Redesigning a minibinder against a polyphosphate polymerase domain-containing protein

Target sequence, from a Bacteroidales polyphosphate polymerase domain-containing protein (possibly a single domain): MTRLADLKLNSFDSISLSQMEDIRLMKRIDKKFVLPLNLLPQLLDRLTVDYDIQEIDGKRSFGYATLYYDTADYEMYRAHQNGKLNRLKVRTREYVDSNLCFLEIKRKSNKGITKKIRISRKTHESIQEEESSSFLSSNSPYCSRSLEGKLWSLYQRITLVNKEKTERLTIDHSLCFRNRYTGKSISLPELVIIEIKKNQSSYSPVMNSLNQLRIRPKGMSKYCLGVALTENPEKVKKNLFKAKLLGINKITPFQYE

Starting binder, 89 residues: LPPVIIDEENAPYVFAEVIARHRDELVARARRIRAAGSEEERERLVDELVEVLKPLLRKYEGEEKAERNAKNLASVLDVLAEKEEEAAR

The site centers on target strands carrying Y95, L100, F102 and K116 to S120. Around them lie the target's helical residues L17, S18, E21 and F135, and its loop residue K122. The binder's opening loop runs along a strand, its I6 making a backbone hydrogen bond with target R118. Binder helix 1 covers target Y95 and F102, helix 2 meets target L17, and helix 3 stretches from target E21 to K122.

All structures and binding outcomes here are computer predictions, not measurements. Each round mutates the parent sequence, meaning the best design so far.

Round 1 makes the mutations E61L and K65R, and the predicted effect on affinity is beneficial. Binder E61 sits near target E21, one negative charge beside another, whereas leucine is neutral and only grazes it. Binder R65 preserves the lysine's salt bridge to E21, though it lies near the target's positive R24. Relief of repulsion is a plausible explanation, but the mutations are not tested apart. Both carry forward.

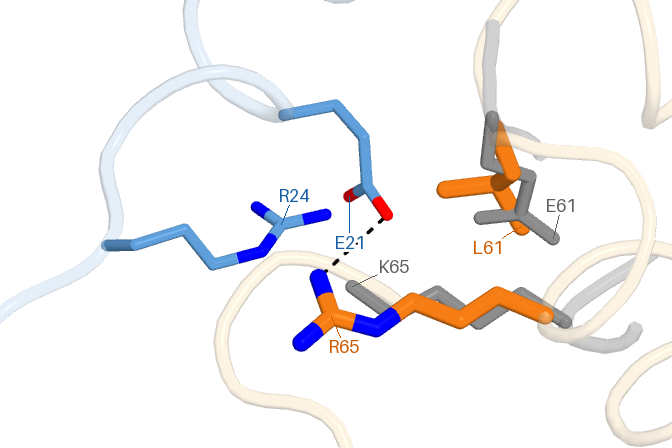
K65R and E61L near target E21 and R24, with old side chains gray, new ones orange and target residues blue. Each close-up shows one of several predicted models, with close polar atoms joined by dashes; a bond that most other predictions lack is treated as absent in the text.

In round 2, the Y13P and Y60F variant is predicted to bind more strongly than the parent sequence. Proline in helix 1 keeps contact with target Y95 but gives up target I56, F62 and Y64, while binder F60 rests against target S18 as well as L17. Binder E9 also gains a salt bridge to target R28. Shedding contacts need not hurt, perhaps because proline's rigidity helps seat the neighboring loop. Both mutations are kept.

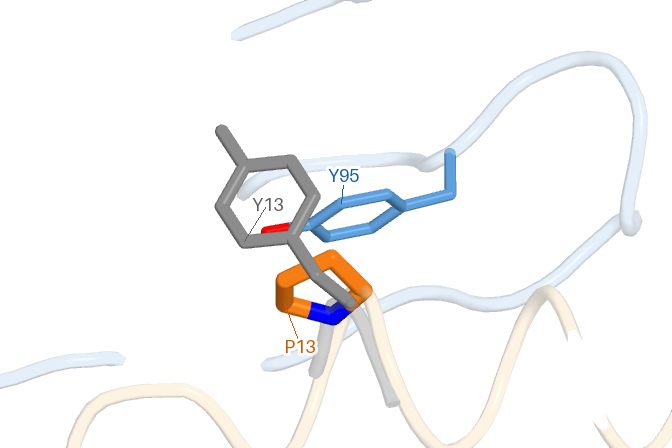
Y13P beside target Y95, with the old binder laid onto the new pose.

Round 3 sets N10Y and L80M against the parent sequence, and the variant is expected to bind more weakly. Tyrosine trades binder N10's hydrogen bond with target R168 for simple packing. In helix 3, flexible methionine loses leucine's fit against target N99 and L100. Either loss could matter, and neither mutation is kept.

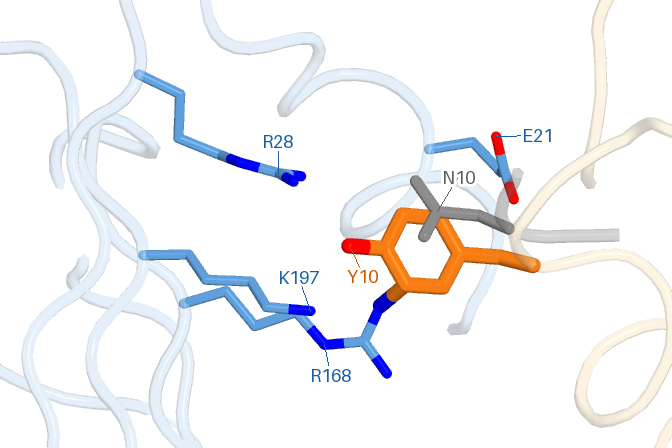
N10Y with target E21, R28, R168 and K197.

Round 4, P3R with N10T: a much worse binder, by prediction. Binder R3 retains target I119 and adds hydrogen bonds to target E131 and S134, but lacks proline's contact with target F135. Threonine scarcely reaches target R168. Both replacements of binder N10 thus lose its hydrogen bond, which hints that it matters, though neither is tested alone. The parent stands.

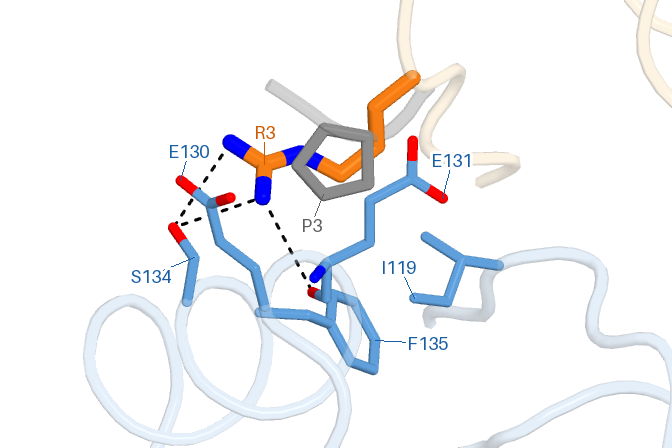
P3R among target I119, E131, S134 and F135.

Round 5 restores starting residues with P13Y, F60Y and R65K, and the computed effect on affinity is detrimental. Binder Y13 recovers its broad contacts and K65 pairs with target E21. However, the opening loop loses links from I6, E9 and N10 to target R118, R28 and R168, respectively. This supports the idea that seating the loop outweighs a large side chain at position 13. The reversions are dropped.

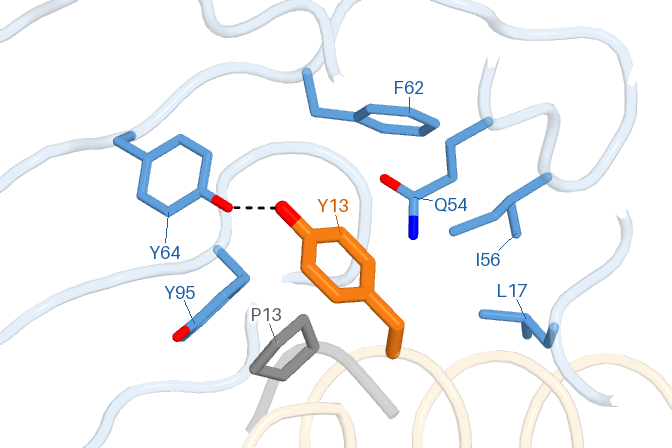
P13Y with target I56, F62, Y64 and Y95.

In round 6, the F60Y and K83R variant has a modelled grip about as strong as the parent's. Tyrosine covers target L17 and S18 just as phenylalanine does. Arginine still holds the backbone of target N99 and K122 and adds a salt bridge to target E94. Surface salt bridges often gain little over contact with water, which may apply here. The parent is unchanged.

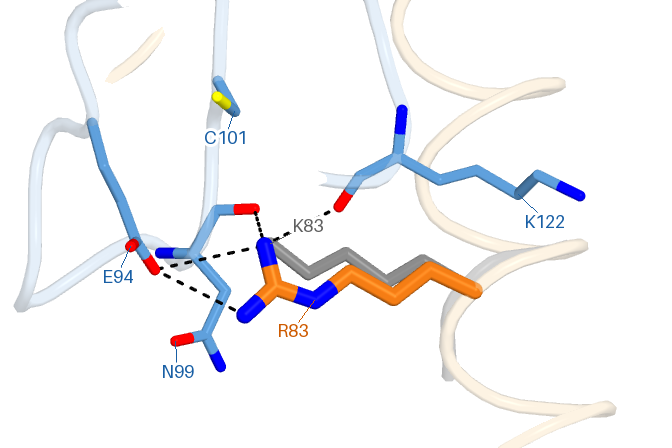
K83R near target E94, N99 and K122.

Round 7 compares P12A and V79I with the parent sequence, and predicted binding is weaker. Alanine touches the same target residues as proline (Y95, F102 and R118), and isoleucine the same as valine (S120 to K122). Binder I6 loses a hydrogen bond to target R118, but the contacts do not clearly explain the result. Both mutations are discarded.

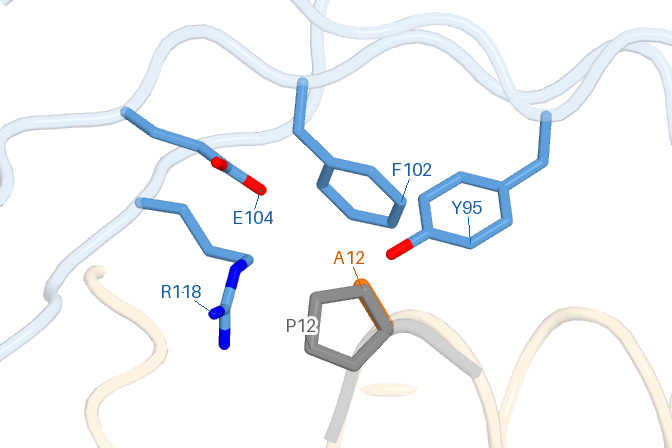
P12A against target Y95, F102 and R118.

Round 8, V76I with L80Y: expected to be a far poorer binder. Binder V76 nestles among target L100, F102 and S120, whereas isoleucine keeps only F102. Binder Y80 holds target L100 but loses N99. The opening loop also loses hydrogen bonds to target R118 and R168, suggesting that extra bulk on helix 3 disturbs the wider fit. Neither mutation survives.

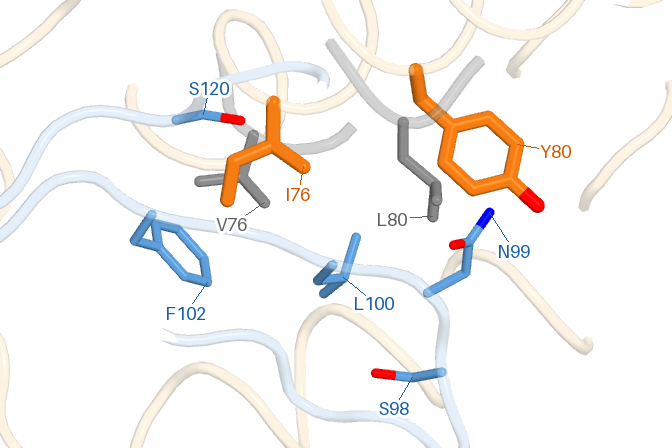
V76I and L80Y with target N99, L100, F102 and S120.

Round 9 makes L53A and F60Y, with essentially no effect on affinity expected. Binder position 53 has no lasting contact with the target as either residue, and the ring at 60 stays on target L17 and S18. The added hydroxyl again seems unimportant, and the parent remains.

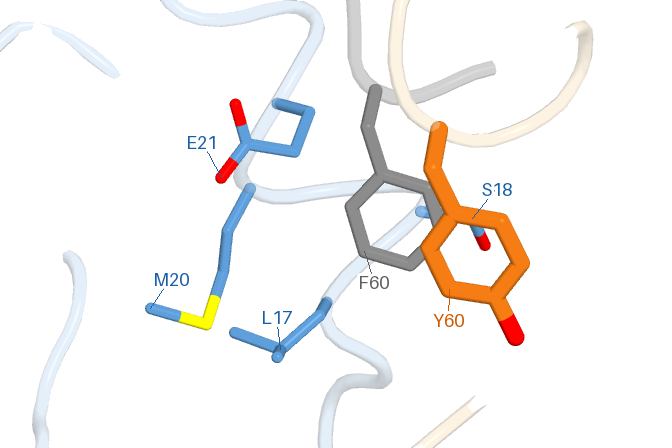
F60Y beside target L17, S18, M20 and E21.

In round 10, the E17H and K59Y variant has a far weaker predicted hold than the parent sequence. Binder E17 hydrogen-bonds to the backbone of target L17. Histidine lies against target L17 and I56 without that bond, and binder I6 loses a hydrogen bond to target R118. Position 59 only brushes target S18 either way, so position 17 is the likelier cause. Both are rejected.

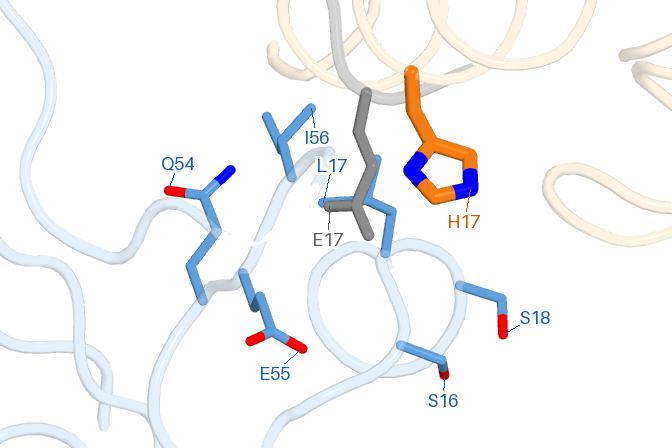
E17H near target S16, L17 and I56.

Round 11 weighs R23A and K83W against the parent sequence, and the variant is computed to bind far more weakly. In the parent, binder R23 only skims target S98 and N99, while K83 hydrogen-bonds to target N99 and K122. The variant cannot be placed reliably on the target, so its contacts are unknown. Rigid tryptophan may be unable to reach where slender lysine does. The parent stays.

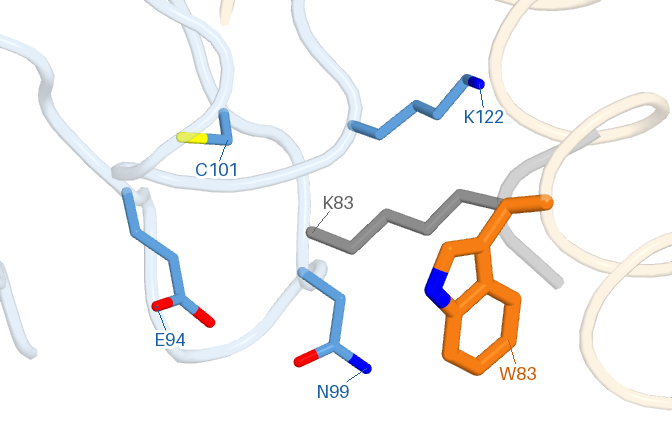
K83W with target E94, N99, C101 and K122.

Round 12, E9N with F60L: probably a neutral change in predicted binding. Asparagine swaps a salt bridge with target R28 for hydrogen bonds to target T114, K116 and R118. Leucine still covers target L17 and S18, so an aromatic ring seems optional. Binder N10 loses its bond to target R168, a loss the new bonds may offset. Neither mutation is adopted.

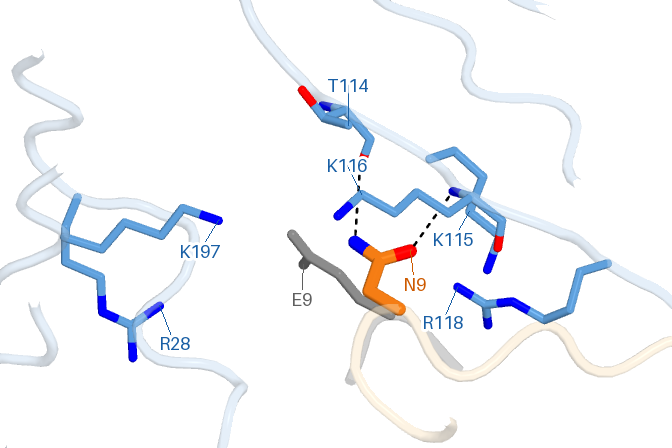
E9N among target R28, T114, K116 and R118.

Round 13 makes I6Q, P12V and L80V, and the expected effect on affinity is about nil. Binder Q6 loses the backbone pairing with target R118, V12 keeps target Y95 and F102, and V80 hardly reaches target L100. The binder shifts, and its V4 takes over target I117 and F135 from I5. This rearrangement may compensate for the losses. The parent is retained.

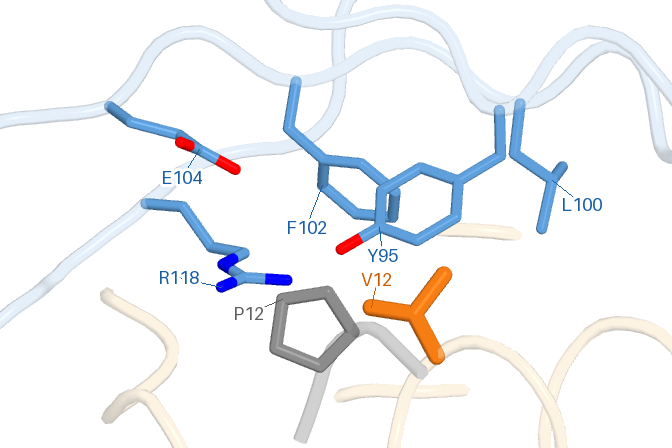
P12V near target Y95, L100, F102 and R118.

In round 14, the E8D, F60Y and G62S variant is predicted to bind more strongly than the parent sequence. Binder G62 has no stable target contact, but serine hydrogen-bonds to target E21 through both side chain and backbone. Binder D8 loses a hydrogen bond to target R118, while E9 gains a salt bridge to target K116. Binder Y60 keeps the same partners, and E17 loses its bond to target L17. Serine is the most plausible contributor, though it is not isolated. All three carry forward.

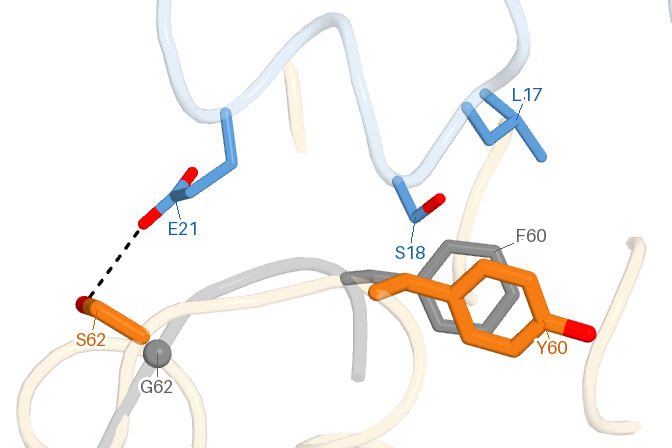
F60Y and G62S beside target L17, S18 and E21, with the old binder laid onto the new pose.

Round 15 sets R65M and V79I against the parent sequence, and modelled binding is far weaker. Uncharged methionine cannot keep binder R65's salt bridge to target E21, and binder S62 loses part of its hold on that glutamate too. Isoleucine still meets target S120 to K122. The loosening around E21 probably matters, but V79I also features in round 7 and may share the blame. Both are dropped.

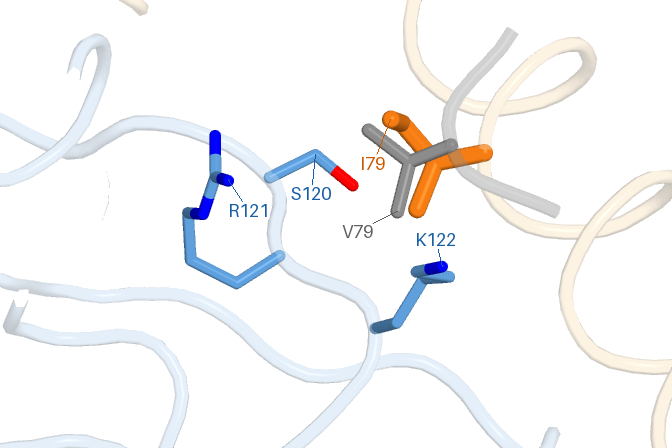
V79I against target S120, R121 and K122.

The best design comes from round 14 and is predicted to bind far better than the start, with a confidently modelled interface. It carries E8D, Y13P, E61L, G62S and K65R, with position 60 back at tyrosine.

Final sequence: LPPVIIDDENAPPVFAEVIARHRDELVARARRIRAAGSEEERERLVDELVEVLKPLLRKYLSEERAERNAKNLASVLDVLAEKEEEAAR

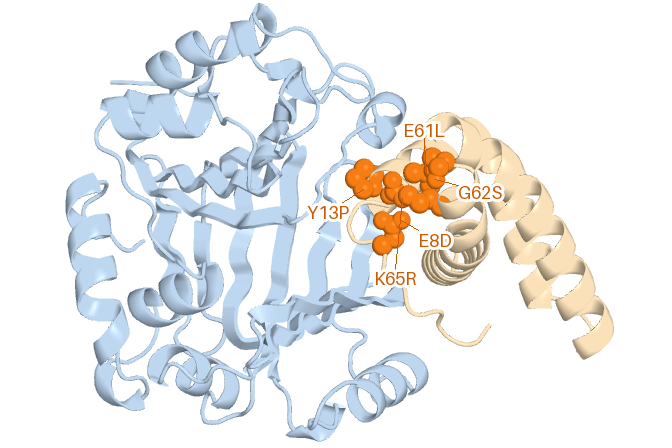
The final complex, with the target pale blue, the binder pale orange and side chains that differ from the start as orange spheres.

The predictions favor a binder whose opening loop lies along the target's strand. Nonpolar P3, I5 and I6 cover target I119, I117, F135 and F102, the backbone pairs with target R118, and polar residues at 9 and 10 face the target's basic side chains. Compact prolines at 12 and 13 suit the aromatic surface around target Y95. Position 60 accepts tyrosine, phenylalanine or leucine over target L17. Around target E21, the favored arrangement is a neutral residue at 61, a hydrogen-bond donor at 62 and arginine at 65.

Along the rest of helix 3, the predictions favor valines at 76 and 79, lysine or arginine at 83, and glutamates at 82 and 86 pairing with target K122. They argue against added bulk at 76, 79 and 80, tryptophan at 83, histidine at 17, replacing binder N10 and removing the charge at 65, although each warning rests on mutations made in combination.